# A nanobody against Pseudoalteromonas PrtN

The nanobody covers a largely helical surface of the pyocin activator protein PrtN from Pseudoalteromonas. Leucine, phenylalanine and methionine side chains lie among polar residues there, bordered by loops and the C-terminal tail. All structures here are models, and each verdict on whether binding rises, falls or holds comes from computation rather than measurement.

Target sequence: MTANSDGSKDMYMLAEDFETQLLRLYGSPVLSGENLSTALGYSSLDAFRQAIHRKTVPVPLYTMENRRGRYAYVKDVADFLATMSHKQP

Starting nanobody: QVQLVESGGGLVQSGDSLRLSCTASGRISDFWSVGWYRQAPGKRRELVADIFVGGLIIYADSVKGRFTISRDNTKDTVYLQMNSLKPEDTAVYYCNAAKGFDDPGYWGKGTQVTVSS

Predicted starting complex, target first:
């Protein structure tokens, strides 16, 4: 089975488009706090914190020794958003 | 419950323009994503254009450069400006809004767009 070459290409192009837009919008290769929570689609920062605790956040999260909170790479968020662009009823 | 009502569809000639509107019964700014999908007979519903939080916008390759999505939060309305219409754009166009990534969201009843050659 040819591995959805057209579908994979569409997803790759969508993800690159999202990455470019996110970098332009936020000016940083990483997101954290309220910006990350909003970009991932959580209804509130509290909902995001609960998801972190339950380990249900749909992108890899990182910590830093001298900083509080969780960070995600814009690229990983962009990949996630690309997958959310294929909705069916 | 939020209701979405599409309008602006119709029968047009190839090369014409149409503008679709989708009005929400609630605040459209509260949604994580709002956008347009379409379904031709016998085909799967497919993405046309979406607006995500932060103003991120995506288009299907088949409509890029011809269609423009926008929204007016003061009117709780999402628009789809469709230029240079082709017969292959013929479909029922559906408005969709979702409150989060795992929310199937709300769908309108759809508006028919028919493009004759």

Numbering is sequential along each chain, not by an antibody scheme, and every mutation is in the binder. At the start, the binder's Trp32 in CDR1 lies against the target's Leu40, Gly41, Phe80, Leu81 and Met84. CDR2 covers the target's Phe18 and its neighbors, CDR3 reaches Tyr42 and Pro58, and the framework meets the tail.

## 1. Gly54Ile + Ile57Thr + Ile58Ser

With Gly54Ile + Ile57Thr + Ile58Ser in CDR2, the binder is predicted to bind far more avidly. Gly54 only grazes the target's Leu25, whereas isoleucine packs against the target's Thr38 and Ala39. Thr57 preserves a backbone hydrogen bond to the target's Gln21, and Ser58 keeps the target's Phe18 but gives up Leu14 and Asp17. Hydrogen bonds to the target's Ser85 and Lys87 also disappear. The added nonpolar contact is a plausible benefit, though this variant cannot apportion credit. All three mutations are carried forward.

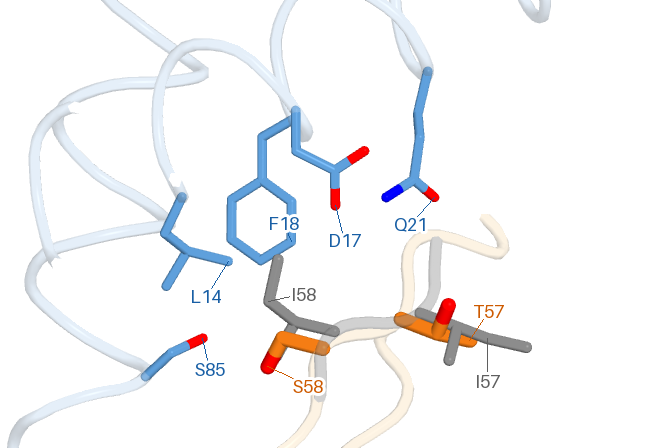
Ile58Ser and Ile57Thr near the target's Leu14, Asp17, Phe18 and Gln21, with old side chains gray, new ones orange and target residues blue. In every panel, a dashed line is a polar contact in that particular model; the description keeps to bonds found in a majority of the models.

## 2. Ile54Gly

Ile54Gly, placed in the best design so far, seems strongly unfavorable to predicted binding. Restoring glycine removes the side chain that meets the target's Thr38 and Ala39, and no reliable bound model emerges. Alongside Thr57 and Ser58, the binder evidently depends on Ile54, which stays.

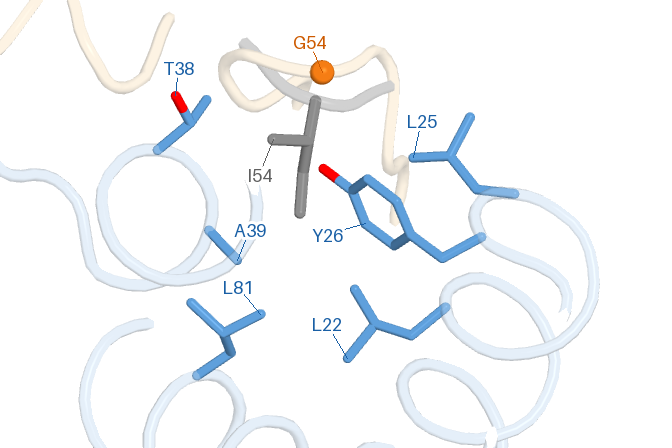
Ile54Gly beside the target's Leu25, Thr38 and Ala39.

## 3. Phe52Val

In the Phe52Val variant, modelled recognition of the target is much poorer. The CDR2 ring spans the target's Phe18 and Leu81, while the valine variant cannot be placed with confidence. Valine is hydrophobic too, but probably too short to bridge them. Phe52 is retained.

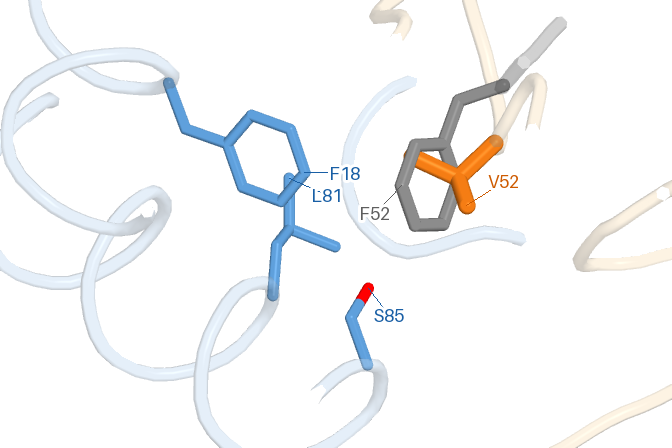
Phe52Val with the target's Phe18, Leu81 and Ser85.

## 4. Gly105Pro

With Gly105Pro, the binder is expected to bind about as before. Neither residue at this CDR3 position makes a lasting contact with the target, and the loop appears to tolerate proline's stiffer backbone. The mutation is not adopted.

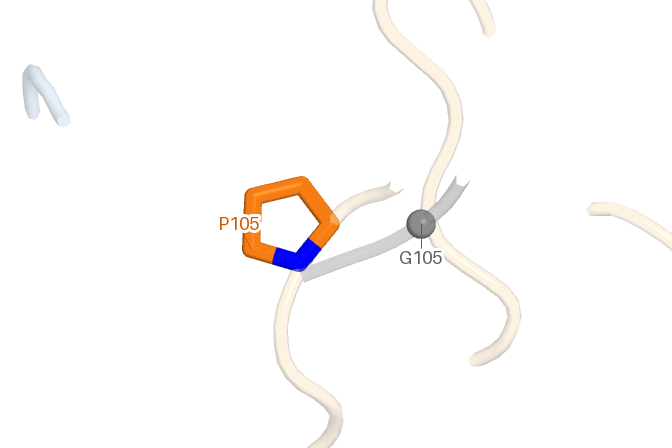
Gly105Pro, with no target residue near enough to show.

## 5. Phe52Gln + Asn96Leu + Lys99Ser

Together, Phe52Gln + Asn96Leu + Lys99Ser appear highly unfavorable to computed binding. The way this variant docks is uncertain. In CDR3, Asn96 and Lys99 only brush the target's Pro89 and Gly41, respectively, whereas Phe52 packs against the target's Phe18 and Leu81. Trading that ring for a polar amide is the likeliest cause, given the valine result, but the other mutations may contribute. None is kept.

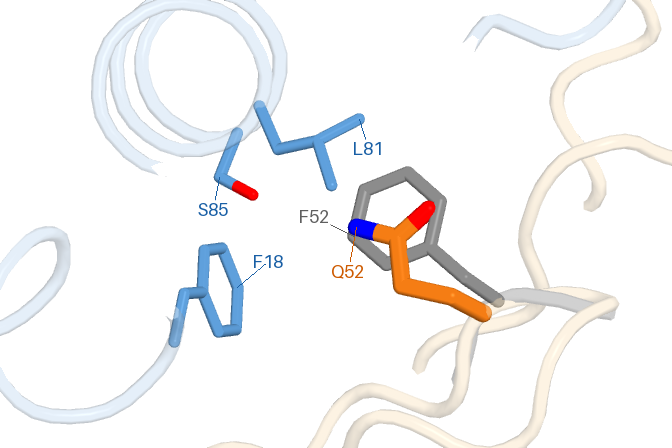
Phe52Gln with the target's Phe18, Leu81 and Ser85.

## 6. Phe101Lys

In the Phe101Lys variant, predicted recognition is better. This CDR3 lysine keeps the ring's contacts with the target's Tyr42, Pro58 and Phe80, losing only Met84, and the binder's Trp32 gains a hydrogen bond to the backbone of the target's Thr38. Lysine's hydrocarbon stem can lie against rings while its charge stays in water, and its flexibility may let Trp32 settle more closely. Lys101 joins the best design so far.

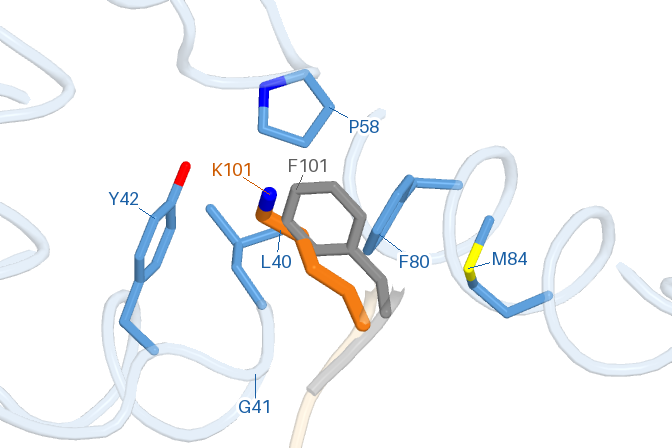
Phe101Lys among the target's Tyr42, Pro58, Phe80 and Met84.

## 7. Ile54Leu + Leu56Tyr + Thr57Gln

With Ile54Leu + Leu56Tyr + Thr57Gln, the binder is predicted to bind far less avidly. No trustworthy complex results. The original CDR2 residues all engage the target: Ile54 at Thr38 and Ala39, Leu56 at Phe18, Gln21 and Leu22, and Thr57 through its backbone at Gln21. Altered branching or added bulk could spoil this fit, but no single mutation can be blamed. All are discarded.

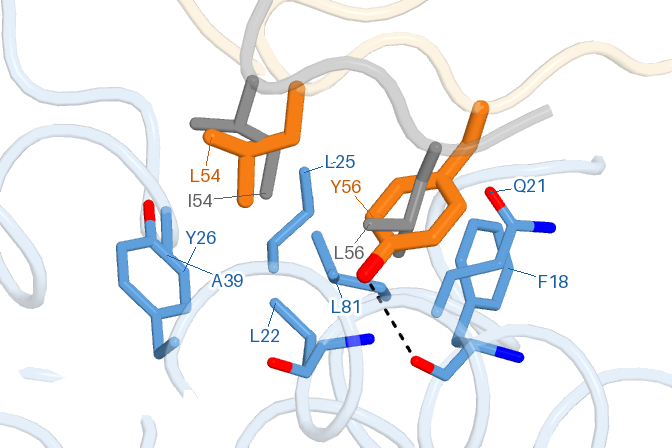
Leu56Tyr and Ile54Leu near the target's Phe18, Gln21, Leu22 and Ala39.

## 8. Leu56Glu

On its own, Leu56Glu seems very unfavorable to modelled binding. Leucine rests against the target's Phe18, Gln21 and Leu22, and the glutamate variant has no dependable bound arrangement. A carboxylate would presumably have to shed water on this mostly nonpolar patch without an opposite charge to compensate. Leu56 remains.

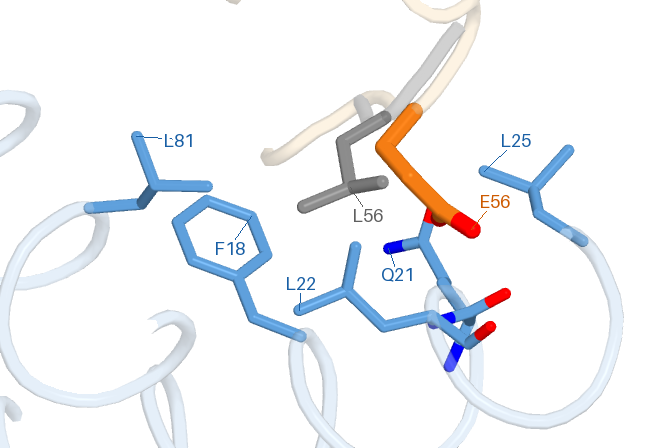
Leu56Glu, laid onto the earlier design's pose, near the target's Phe18, Gln21 and Leu22.

## 9. Ser33Leu

In the Ser33Leu variant, computed recognition improves. Serine at this CDR1 position no longer has a steady target contact by this stage. Leucine lightly touches the target's Met84 and Ser85, and the binder's Phe52 now packs against Met84 as well. The direct contact is small, so leucine may help partly by supporting nearby side chains. It is carried forward.

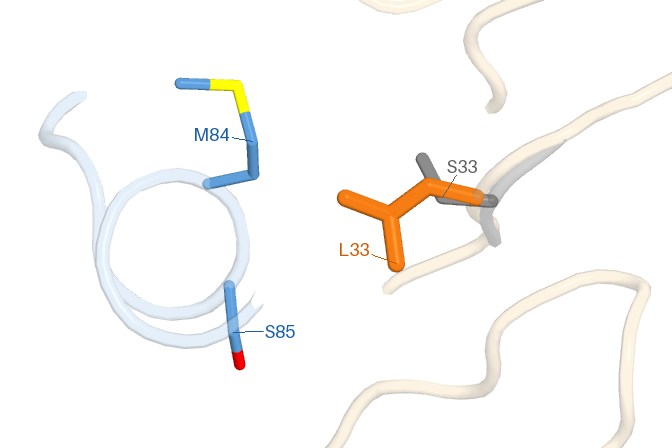
Ser33Leu next to the target's Met84 and Ser85.

## 10. Leu33Ser + Gly55Phe + Tyr59Asp

With Leu33Ser + Gly55Phe + Tyr59Asp, the binder is expected to bind much less avidly. Position 33 loses its light contact with the target's Met84 and Ser85, and Ile54 slips off the target's Thr38. In CDR2, Phe55 merely skims the target's Gln21, as glycine does, and position 59 has no stable contact either way. Undoing the helpful leucine probably costs something, and the CDR2 mutations may distort the loop. The set is rejected.

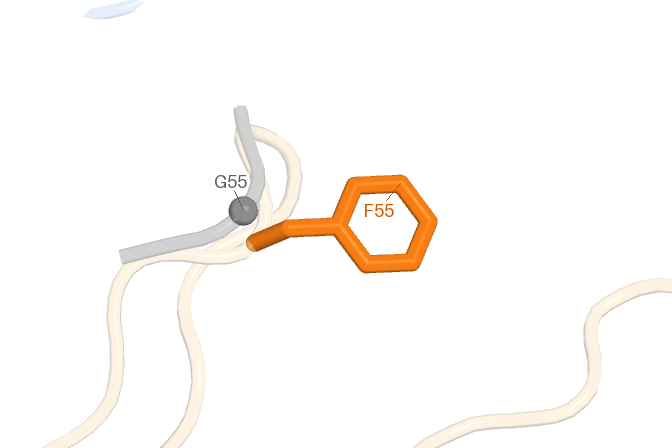
Gly55Phe, with no target residue within drawing range.

## 11. Asp50Thr

Asp50Thr appears inconsequential for predicted binding. This CDR2 aspartate hydrogen-bonds to the target's Ser85, which threonine hardly reaches. The binder's Ser58 also loses a hydrogen bond to Ser85 and Phe52 leaves the target's Met84, while Asn96 gains packing against the target's Pro89. The bonds to Ser85 may be worth little, since water can replace such partners. Asp50 stays.

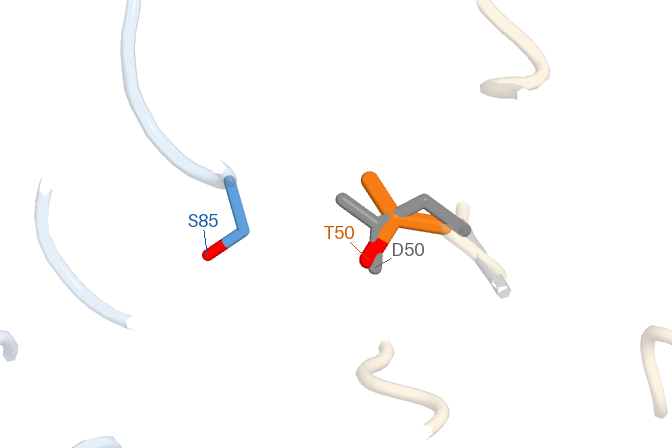
Asp50Thr beside the target's Ser85.

## 12. Asp103Ala

In the Asp103Ala variant, modelled recognition is intact. The CDR3 aspartate makes only glancing contact with the target's Lys87, and alanine makes no steady contact. Despite their opposite charges, the aspartate and lysine seem to contribute little as a pair. The design is left unchanged.

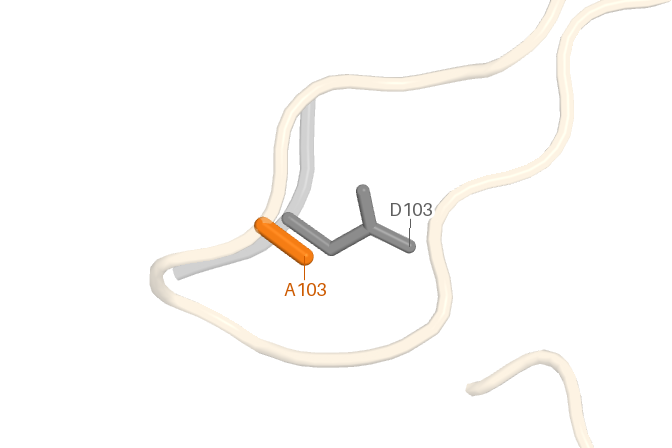
Asp103Ala, with no target residue close enough to appear.

## 13. Ser58Ala

With Ser58Ala, the binder is predicted to bind much as before. Alanine still packs against the target's Phe18 but cannot hydrogen-bond to the target's Ser85. This again suggests that the bond is dispensable and that a small side chain suffices here. Ser58 is kept.

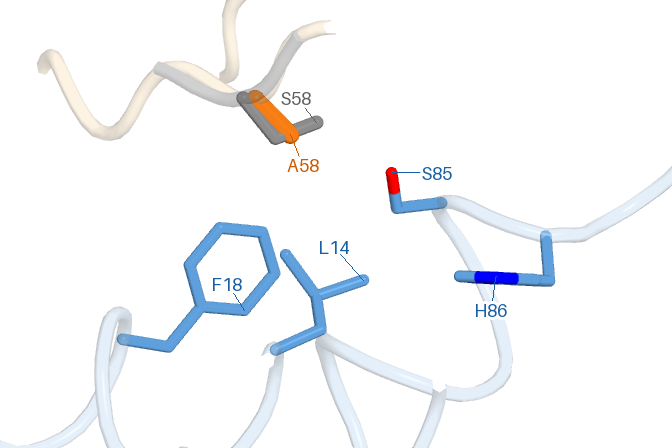
Ser58Ala near the target's Leu14, Phe18 and Ser85.

## 14. Leu56Phe

Leu56Phe, added to the best design so far, seems unfavorable to computed binding. The ring keeps leucine's partners and reaches the target's Leu25 and Leu81 too. However, the binder's Ile54 loses the target's Thr38, Thr57 loses its backbone bond to Gln21, and Ser58 shifts from Phe18 to Leu14. The larger side chain apparently gains contact by displacing the rest of CDR2, so Leu56 stays.

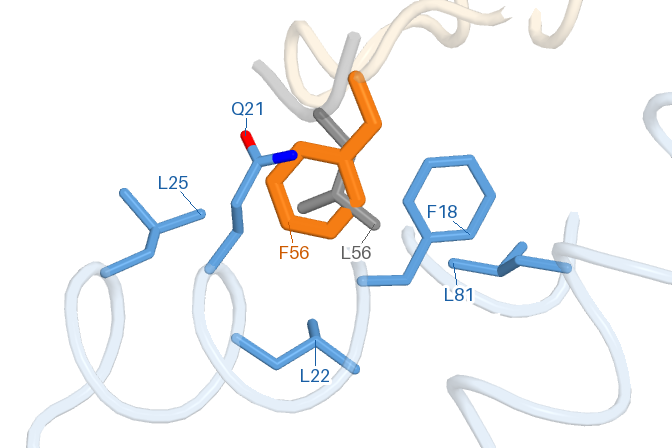
Leu56Phe among the target's Phe18, Gln21, Leu22, Leu25 and Leu81.

## 15. Gly55Ile

In the Gly55Ile variant, predicted recognition is far poorer, and the model settles on no convincing complex. Glycine only brushes the target's Gln21, so lost contact does not explain this. The CDR2 turn may need backbone angles that are easy for glycine and difficult for a branched residue. Gly55 is retained.

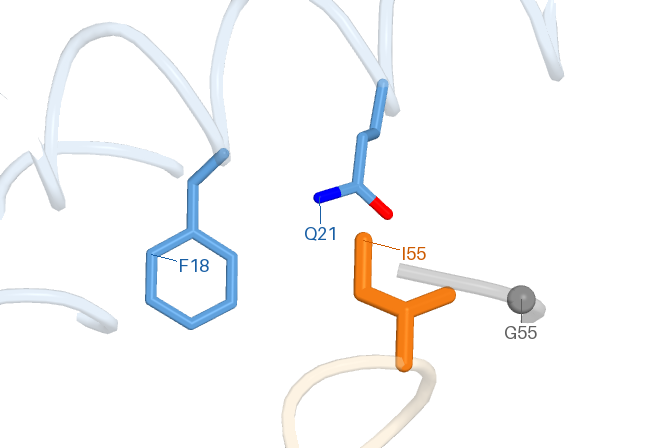
Gly55Ile near the target's Phe18 and Gln21.

## 16. Gly100Asn

With Gly100Asn, the binder is expected to bind about equally well. The CDR3 asparagine grazes the target's Gly41, as glycine does, and also Ser43. The binder's Lys101 gains packing against Gly41, while Phe52 loses the target's Met84. This edge of the interface seems to have room for a side chain without rewarding this one, and it is not adopted.

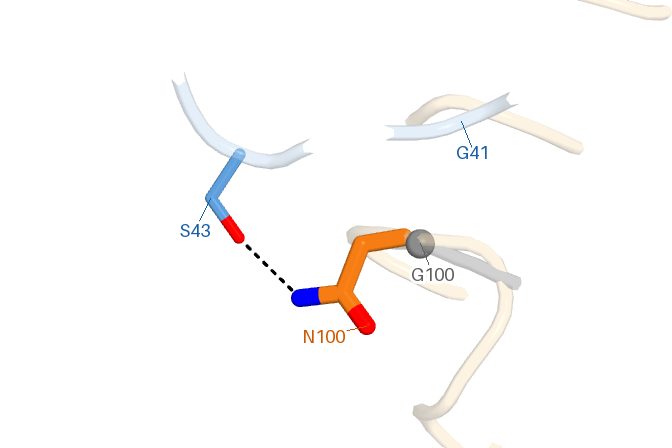
Gly100Asn beside the target's Gly41 and Ser43.

## 17. Phe52Ile

Phe52Ile appears strongly unfavorable to modelled binding. Phenylalanine now contacts the target's Phe18, Leu81, Met84 and Ser85, of which isoleucine keeps only Leu81. The binder's Trp32 also loses packing against the target's Leu40 and Phe80, along with a hydrogen bond to the Ala39 backbone. As with valine, hydrophobicity is not enough: the broad ring probably both fills this site and helps seat Trp32. Phe52 remains.

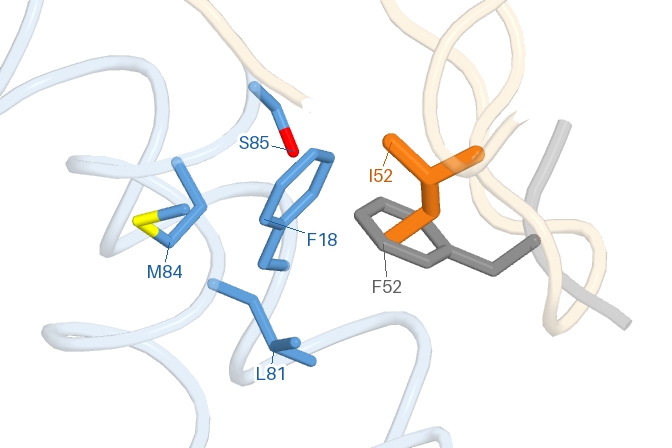
Phe52Ile with the target's Phe18, Leu81, Met84 and Ser85.

## 18. Gly55Ala

In the Gly55Ala variant, computed recognition is much poorer. Glycine's contact with the target's Gln21 is marginal, yet adding just a methyl group leaves the binder without a credible placement. Together with the isoleucine result, this suggests a need for glycine's backbone freedom or for its lack of a side chain. Gly55 stays.

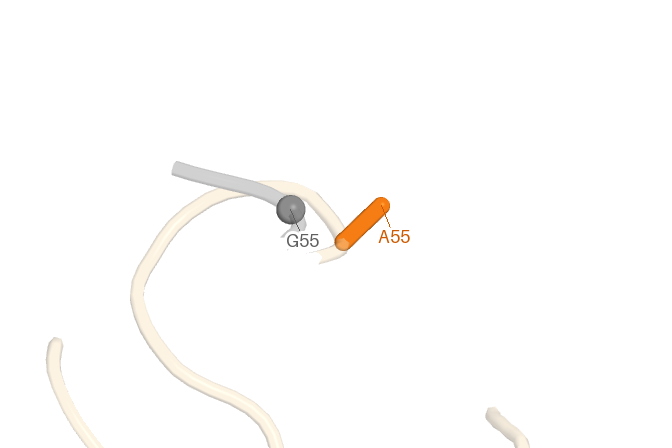
Gly55Ala, with no target residue near enough to be drawn.

## What this target wants from a binder

The best design overall comes from variant 9 and carries Ser33Leu + Gly54Ile + Ile57Thr + Ile58Ser + Phe101Lys. It is predicted to bind far better than the starting nanobody, with a confidently modelled interface.

Final nanobody: QVQLVESGGGLVQSGDSLRLSCTASGRISDFWLVGWYRQAPGKRRELVADIFVIGLTSYADSVKGRFTISRDNTKDTVYLQMNSLKPEDTAVYYCNAAKGKDDPGYWGKGTQVTVSS

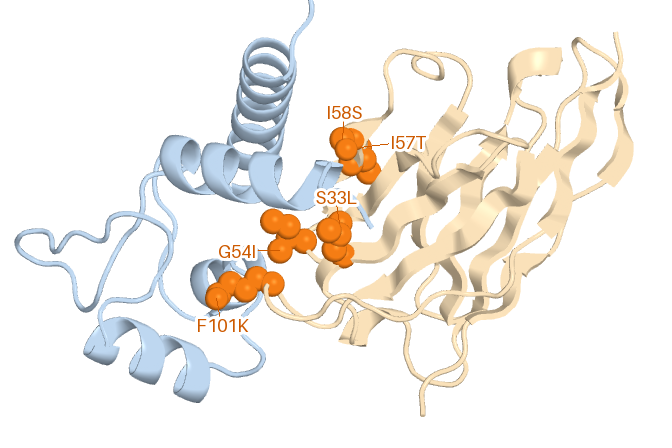
The whole final complex, with the target pale blue, the binder pale orange and side chains that differ from the start as orange spheres.

The predictions favor a closely fitted nonpolar CDR2. That means phenylalanine at binder position 52 across the target's Phe18, Leu81 and Met84, isoleucine at 54 against Thr38 and Ala39, and leucine at 56 against Phe18, Gln21 and Leu22. Glycine is favored at 55, and serine or alanine serves at 58. The binder's Trp32 makes extensive contacts around the target's Leu40, Phe80 and Met84, although it is never varied. Leucine is preferred to serine beside it at 33, and lysine to phenylalanine at 101, over the target's Tyr42, Pro58 and Phe80.

The substitutions tried at binder positions 50, 100, 103 and 105 make little predicted difference, and hydrogen bonds to the target's Ser85 look optional. The binder's Asp61 sits near the target's like-charged Asp10, a possible repulsion that remains untested. The predictions argue against smaller aliphatic residues at 52, removing the side chain at 54, adding one at 55, and placing a negative charge or an aromatic ring at 56. Extra contact appears worthwhile only when the rest of CDR2 stays seated.